Client: Which surface does my minibinder cover on this transcriptional repressor from Eubacteriales?

Target: MLERGRYKTKQQRAVLAFFEAGKERCFTVEEVHAHLSDSGREVGLTTVYRAITRLCEEGVLRRYTPAEIGDAAYYQYNSCKDNHLHIRCSSCGDLAHMDCEEVEGFCRHIASHHGFQLDEGQTVLVGLCRRCAGAHNVQAQKKQEQREEYKE

Starting binder: SAEREFARSGIQKLLKRLRKYVNKPEESDKAIMWAKSVFNQLLWAQDPALNYLGVEGIKISLEIARKNPKAREALIKIISKYLRLTQ

This is the structural model for those sequences.
């Protein structure tokens, strides 16, 4: 059966095994490539990229948009089997799982009131964690003061 | 723990990658990329037992910054962000 047959190559299986071992961690394509190469596996960067892309298409990996333009995207093993959402801190990259009772109600609300079946596997909320929200408020105030001083 | 050892081993590999750029000032973008990788992985681990790897990363990044003016500002920003978020 080919339902999981897209993991047949040794390269695809190696990428999958790496993410399974690091389930709670996020990695860029280059980080995955570096780890596999350092482990003696002869896997090209393009091959790793294609494997990660395919695993994302199958819902096995989740992709996170980087916080800053020009930064690489991050990928994580998608261990979600339940109704829960993910939220990522746009400043530090911390990832939280939202598996509280309100998540099911939110998903139900989206379906019933807006006509969308939310794709929990692909959906990542973005915000600031408590730690970064405090630092961000101080930094935003400093940037405002600096802009007012440097009028050019 | 197995989770800690996975993070330790991975970050150690990233540190070896970063160290290769101490004497490669023409590859500023790569040095910055690997420094971001080291410190982002440390921040995501949120494990004080791994903080010594952060100290090692800072030492390597400062050595790169001393020899590579084009990467210096970015590396200092990365280190500063790491230090702010690990308190």
């Amino acid at each position: 059966m080919l339902e999981r047959g897209r993991y047949k190559t040794k390269q695809q299986r190696a990428v999958l095994a790496f993410f399974e071992a690091g389930k709670e961690r996020c990695f860029t394509v280059e980080e995955v490539h570096a780890h596999l190469s350092d482990s003696g596996r002869e896997v090209g960067l393009t091959t790793v990229y294609r494997a990660i892309t395919r695993l994302c298409e199958e819902g096995v990996l989740r992709r996170y948009t980087p916080a800053e333009i020009g930064d690489a995207a991050y990928y994580q093993y998608n261990s979600c089997k339940d109704n829960h959402l993910h939220i990522r801190c746009s400043s530090c990259g911390d990832l939280a799982h939202m598996d509280c009772e309100e998540v099911e109600g939110f998903c139900r609300h989206i379906a019933s009131h807006h006509g969308f079946q939310l794709d929990e596997g692909q959906t990542v909320l973005v915000g600031l964690c408590r730690r970064c929200a405090g630092a961000h408020n101080v930094q935003a105030q400093k940037k405002q003061e600096q802009r007012e001083e440097y009028k050019e | 723990s197995a989770e800690r050892e996975f993070a330790r081993s991975g970050i150690q590999k990233l540190l070896k990658r970063l160290r290769k750029y101490v004497n490669k000032p023409e590859e500023s973008d790569k040095a910055i990329m690997w420094a971001k990788s080291v410190f982002n992985q440390l921040l995501w681990a949120q494990d004080p037992a791994l903080n010594y790897l952060g100290v090692e990363g800072i030492k390597i990044s400062l050595e790169i910054a001393r020899k590579n003016p084009k990467a210096r500002e970015a590396l200092i920003k990365i280190i500063s962000k790491y230090l702010r978020l690990t308190q």

Consultant: It covers a helical face running from target F18 and F27 past the acidic E30, E31 and D38, plus a neighboring patch around C92 and R131. Binder helices 1 and 2 lie against the face, and helix 4 reaches the patch. Every structure and binding effect here is computed, not measured.

Client: The start is our first working design. Its W34, in helix 2, rests against target E30, E31 and A34. Does W34→L damage binding?

Consultant: It does; predicted binding suffers. The variant has no reliable placement on the target. Leucine probably cannot cover the surface that the broad indole ring spans.

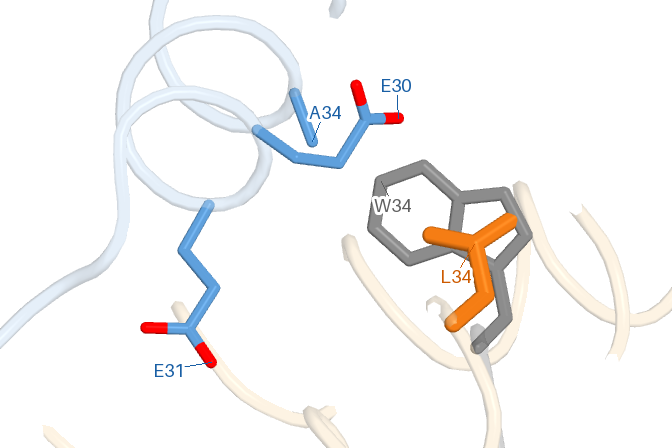
W34→L beside target E30, E31 and A34, with the old side chain gray, the new one orange and target residues blue. These views use one predicted model apiece and draw its polar contacts as dashes; the text goes by what most predictions agree on, which may be fewer bonds.

Client: Binder L85, in helix 4, touches target C92 and C132, and its backbone hydrogen-bonds to R131. Can L85→R out-bind the working design?

Consultant: No, it ties in the predictions, so leucine stays. Arginine hydrogen-bonds to the backbones of target S90 and S91, while binder K81 loses its bond to S91 and binder F6 leaves target F27. The gains and losses may cancel.

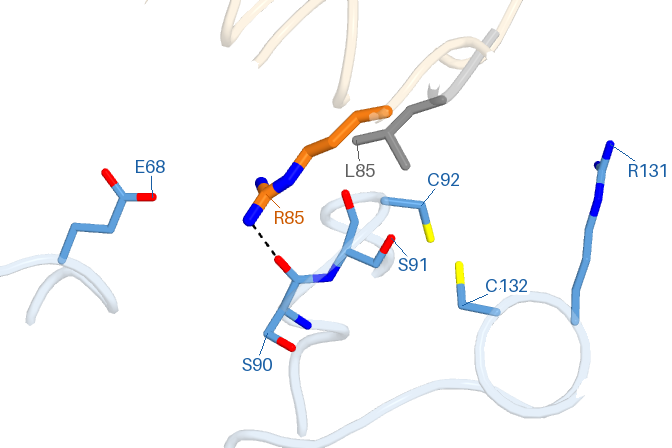
L85→R with target S90, S91, C92, R131 and C132.

Client: Binder Q41, in helix 2, lies against target F27 and hydrogen-bonds to E31 and the C26 backbone. Which way does affinity move with Q41→V?

Consultant: Downward, as modeled, with no convincing bound arrangement. Valine's short, nonpolar side chain can make neither hydrogen bond, which likely explains the loss.

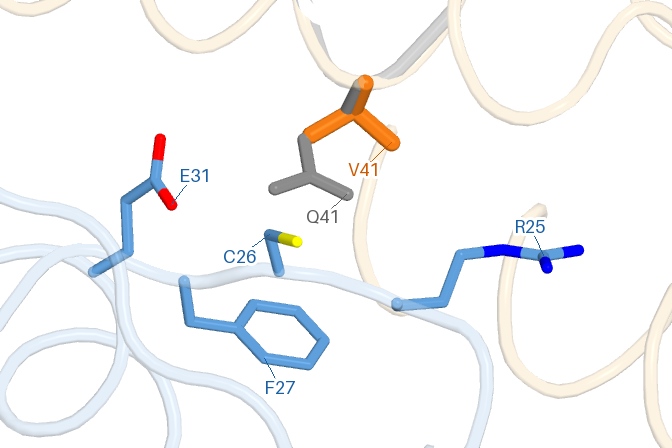
Q41→V overlaid on the earlier pose, near target C26, F27 and E31.

Client: Back at binder L85, beside target C92 and C132, would switching to L85→D improve our design?

Consultant: No, a predicted setback, with no dependable pose. Since arginine is tolerated, the trouble may be aspartate's negative charge or its lack of a hydrocarbon stretch for packing.

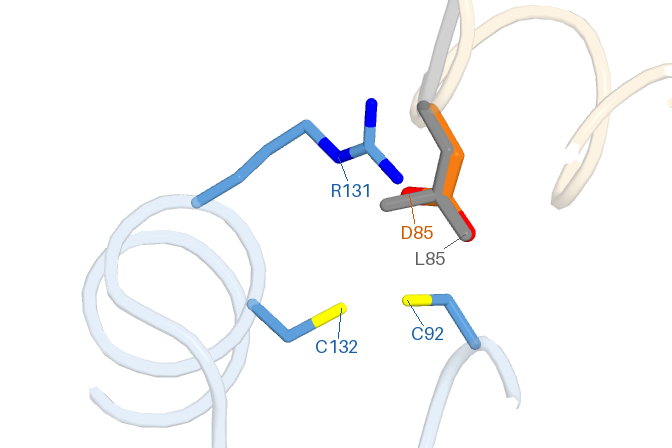
L85→D overlaid on the earlier pose, near target C92, R131 and C132.

Client: Binder W44, in helix 2, contacts target C26, Y74 and G93 and hydrogen-bonds to the G93 backbone. Does W44→Y make a better or a worse binder?

Consultant: A worse one, by prediction, and its position is uncertain. Tyrosine's rigid ring may hold its polar group in the wrong place for this stretch of target backbone.

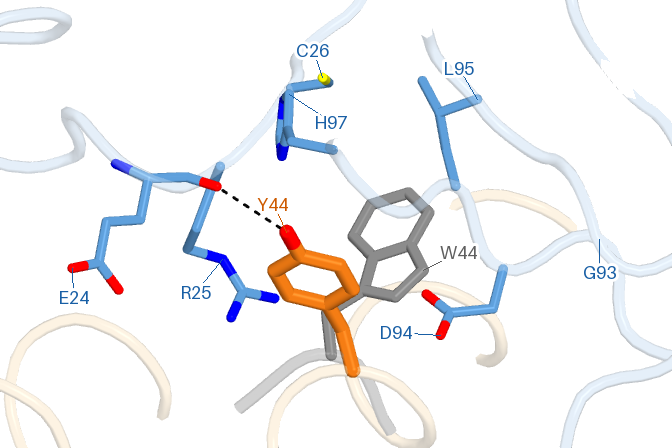
W44→Y with target C26, G93 and D94.

Client: Binder S37, in helix 2, sits against target E31 and hydrogen-bonds to it. Assess whether S37→R harms binding.

Consultant: It does; modeled binding weakens, and no clear pose emerges. Arginine complements glutamate in charge, but is probably too large for the space serine occupies.

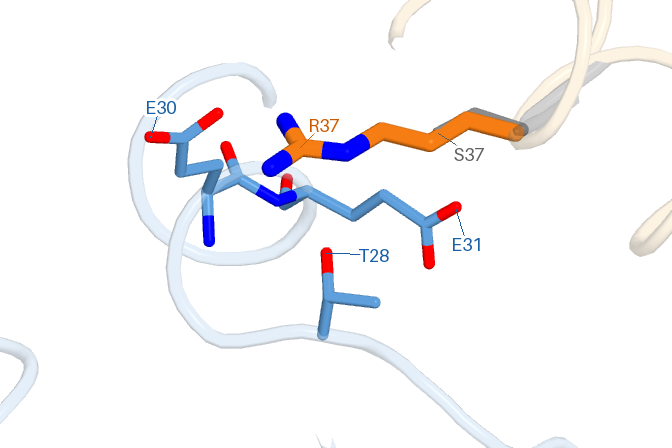
Binder S37→R overlaid on the earlier pose, near target T28, E30 and E31.

Client: Can S37→Y, at that same contact with target E31, out-bind the working design?

Consultant: No, it is predicted to fall short, again without a trustworthy placement. Tyrosine keeps a hydroxyl but carries it much farther out. Both replacements suggest this position needs something small.

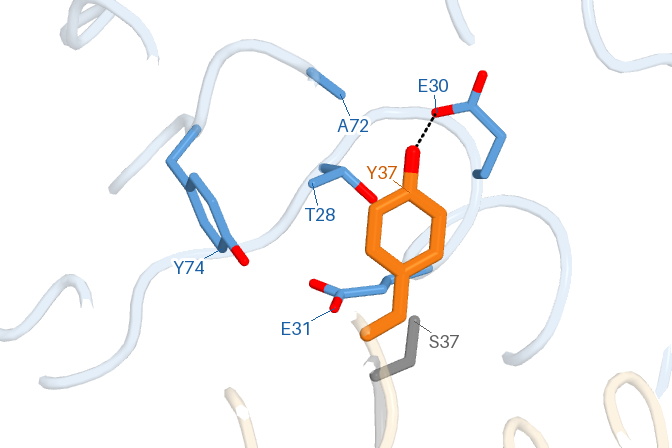
Binder S37→Y with target T28, E30, E31 and Y74.

Client: Binder M33, in helix 2, leans on target E30. Where does affinity go with M33→H?

Consultant: Downward, in the predictions, leaving the complex ill-defined. Flexible methionine may follow glutamate's hydrocarbon stem better than a stiff, polar ring can.

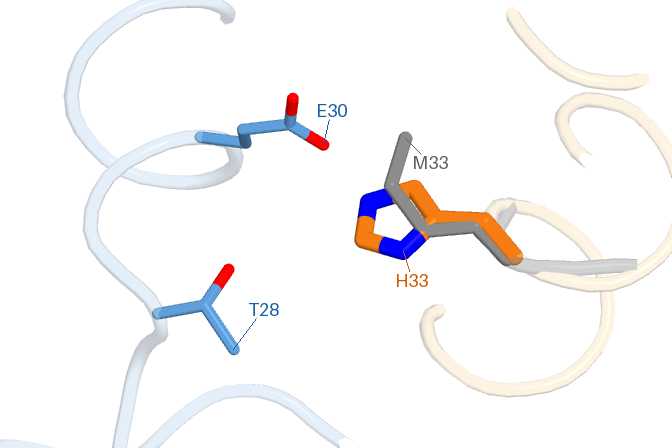
M33→H with target T28 and E30.

Client: Binder L14, in helix 1, only grazes target E31. Would adopting L14→E be an improvement?

Consultant: No, a computed setback, with no credible docking. An acid beside target E31 probably brings repulsion, and losing leucine could also loosen the binder's own packing.

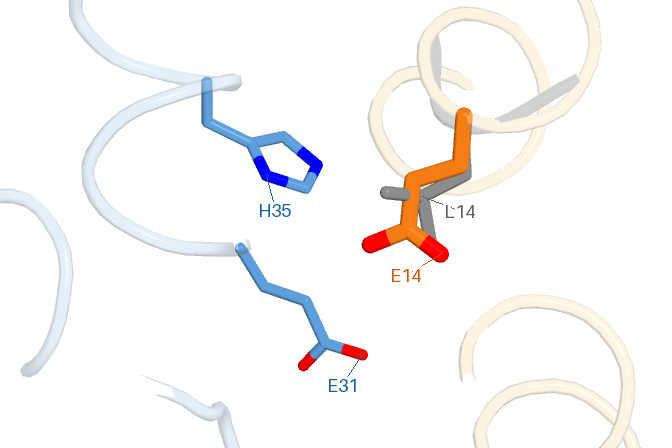
L14→E overlaid on the earlier pose, near target E31 and H35.

Client: Binder Q46, in a loop, makes only glancing contact with target D94 and R131. Is Q46→R better or worse?

Consultant: A better binder, as predicted, and it becomes the working design. Arginine lies against target D94 and forms a salt bridge. That apparently outweighs the nearby positive charge of target R131 and the lost contact between binder L85 and target C132.

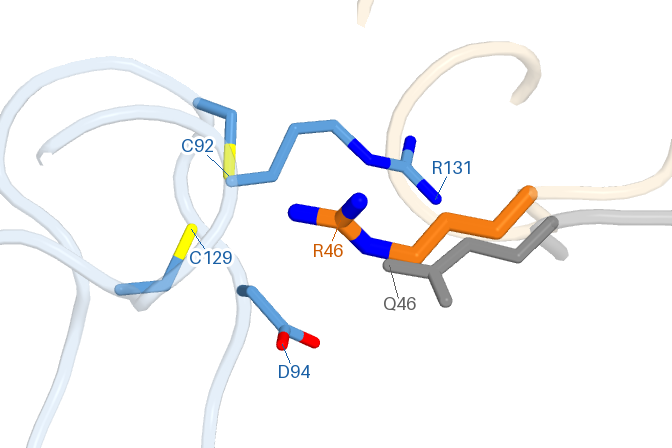
Q46→R with target D94 and R131.

Client: Binder W44 still touches target C26, Y74 and G93, and now hydrogen-bonds to the C92 and G93 backbones. Does W44→Q damage binding?

Consultant: It doesn't; predicted binding improves, and we keep it. Glutamine trades those contacts for a hydrogen bond to the target C26 backbone, and binder L85 regains target C132. A flexible amide may suit this exposed backbone better than tryptophan or tyrosine, despite covering less surface.

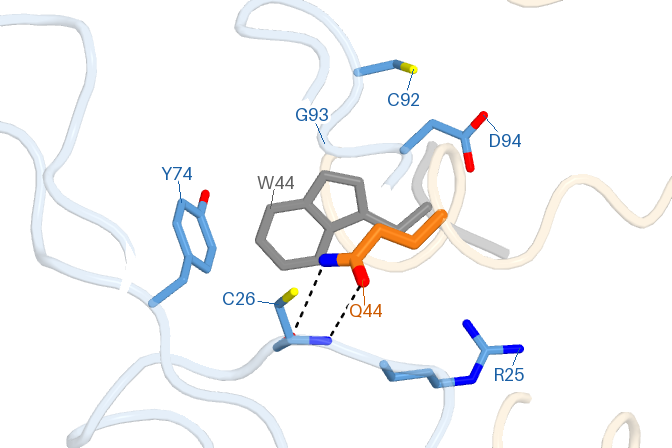
W44→Q with target C26, Y74, C92 and G93.

Client: Binder F6, in helix 1, nestles among target F18, A21, G22, R25 and F27. Can F6→Y beat the working design?

Consultant: No, its modeled binding falls short. Tyrosine hydrogen-bonds to the target F18 backbone but packs only against A21 and G22, so accommodating the hydroxyl may displace the ring. Binder E3 also approaches the like-charged target E24, and binder L85 loses target C132.

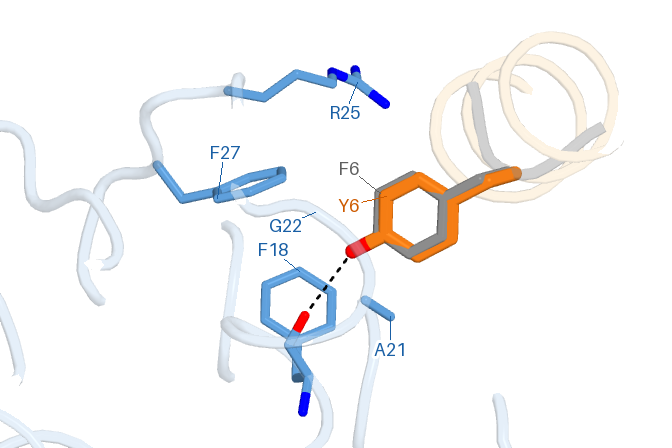
F6→Y with target F18, A21, G22 and F27.

Client: Binder Q41 still links target C26, F27 and E31. Which direction does affinity take with Q41→N?

Consultant: Downward, by prediction. Asparagine keeps the bond to target E31 but loses C26 and F27, although binder W34 gains contact with E31. Together with valine, this suggests that both the amide and its reach matter.

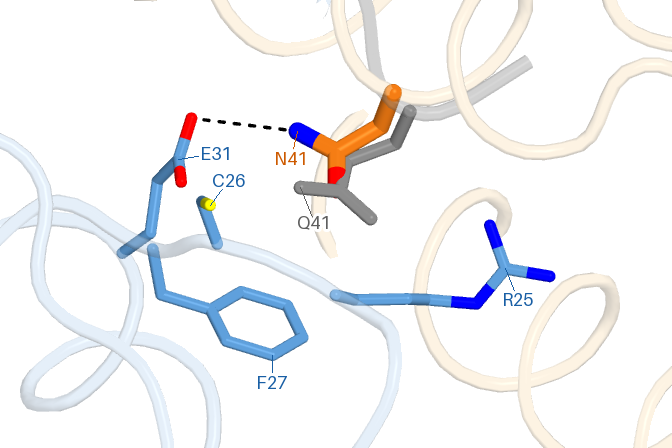
Q41→N with target C26, F27 and E31.

Client: Would F6→M, in the hollow lined by target F18 and F27, improve on the working design?

Consultant: No, a setback is expected. Methionine retains only target A21 and G22. Like tyrosine, it loses packing against the target's aromatic rings, which seems to be phenylalanine's advantage.

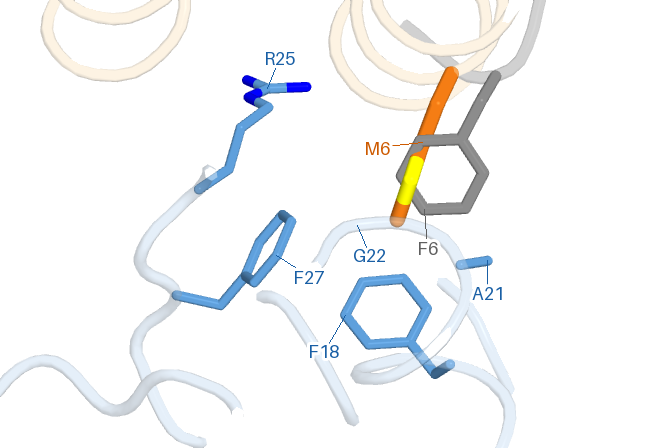
F6→M with target F18, A21, G22 and F27.

Client: Binder R17, in helix 1, touches target A34 and forms a salt bridge with D38. Does R17→H bind better or worse?

Consultant: Neither; predicted binding stays comparable, and arginine remains. Histidine keeps target A34 and hydrogen-bonds to D38, apparently an adequate substitute, though binder L85 slips off target C132.

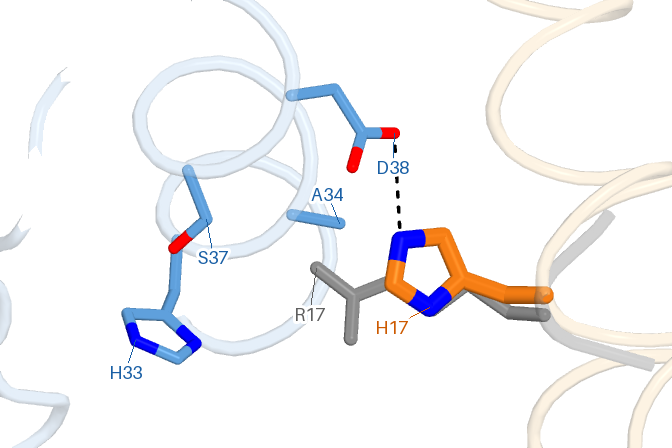
R17→H with target A34 and D38.

Client: Binder N40, in helix 2, hydrogen-bonds to target Y74. Assess whether N40→I hurts binding.

Consultant: It does; predicted binding suffers severely, with no reliable pose. Isoleucine cannot make that bond, and its branched shape may crowd the interface. The original contact alone doesn't explain so large a drop.

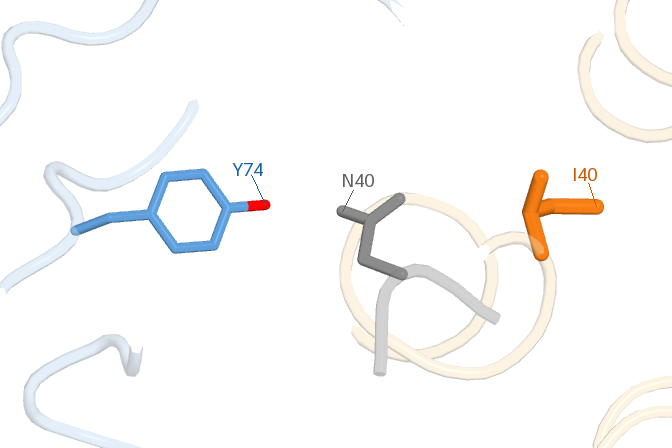
N40→I overlaid on the earlier pose, near target Y74.

Client: Binder K13, in helix 1, lies along target H35 and D38. Can K13→A out-bind the working design?

Consultant: Yes, the predictions say it can, so it carries forward. Alanine still touches target D38, whose salt bridge passes from binder R17 to binder K16. Binder F6 reaches target H35, and binder K36 pairs with target E68. Removing a long side chain may let its neighbors settle better.

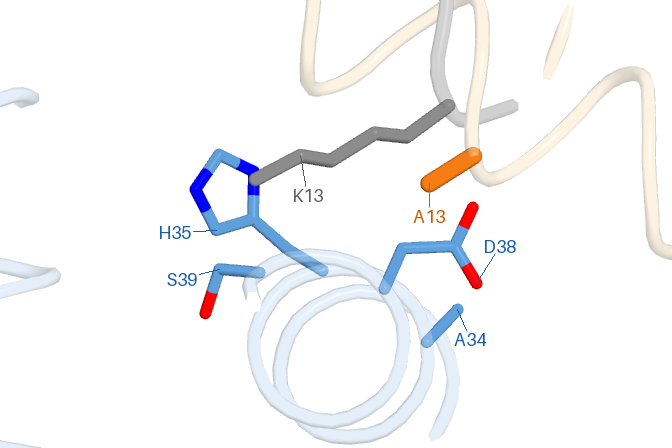
K13→A with target H35 and D38.

Client: Binder R84, in helix 4, just brushes target Q139. Would taking R84→L improve things?

Consultant: No, it's a lateral change in modeled binding, so arginine stays. Leucine meets target A135 and Q139, but this contact may be too peripheral to matter.

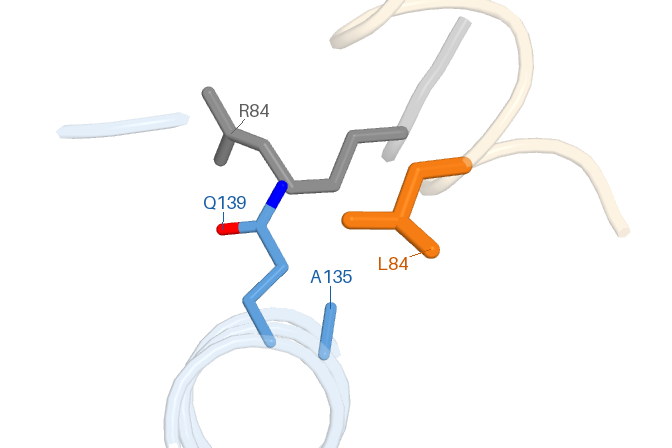
R84→L with target A135 and Q139.

Client: Binder G10, in helix 1, scarcely reaches target H35. Does G10→L give a better or a worse binder?

Consultant: A better one, as computed, and we keep it. Leucine fits against target F18, F27, E31 and H35, probably filling a gap while also steadying the helix. Binder R17 regains its salt bridge to target D38 and its bond to the A34 backbone, though binder K81 and L85 lose packing against target S91 and C132, respectively.

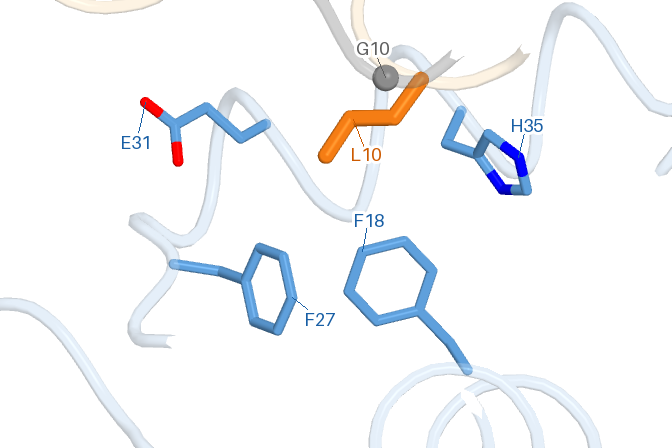
G10→L with target F18, F27, E31 and H35.

Client: Which design comes out best overall?

Consultant: The one carrying G10→L/K13→A/W44→Q/Q46→R. It is predicted to bind far better than the start, with a confidently modeled interface.

Its sequence: SAEREFARSLIQALLKRLRKYVNKPEESDKAIMWAKSVFNQLLQARDPALNYLGVEGIKISLEIARKNPKAREALIKIISKYLRLTQ

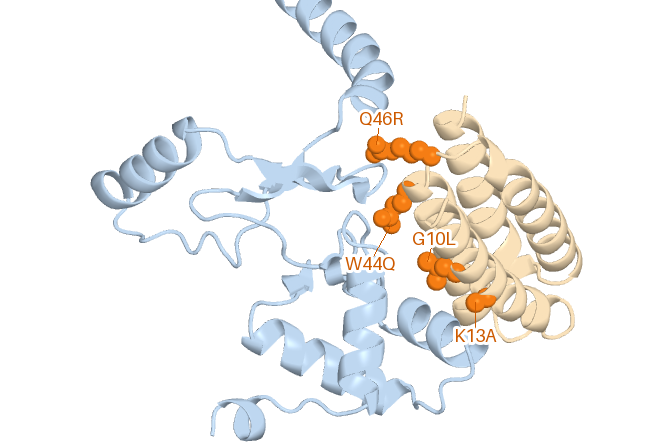
The whole final complex, with the target pale blue, the binder pale orange and side chains that differ from the start as orange spheres.

Client: What does this target want from a binder?

Consultant: In helix 1, the predictions favor hydrophobic packing by binder F6 and L10 against target F18 and F27, a small residue at position 13, and a positive or hydrogen-bonding partner for target D38 at position 17.

In helix 2, they favor binder M33 and W34 against target E30, followed by polar side chains of suitable length. Binder S37 and Q41 engage target E31, while binder Q41 and Q44 bond to the target C26 backbone. Binder N40 is worth keeping, although its bond to target Y74 is not evident in the final model. In the loop, binder R46 supplies a positive charge for target D94. Helix 4 appears more tolerant.

The predictions argue against acids at binder positions 14 and 85, bulk at 37, isoleucine at 40 and shorter side chains at 41. They also disfavor tyrosine at 6 or 44, methionine at 6, histidine at 33 and leucine at 34.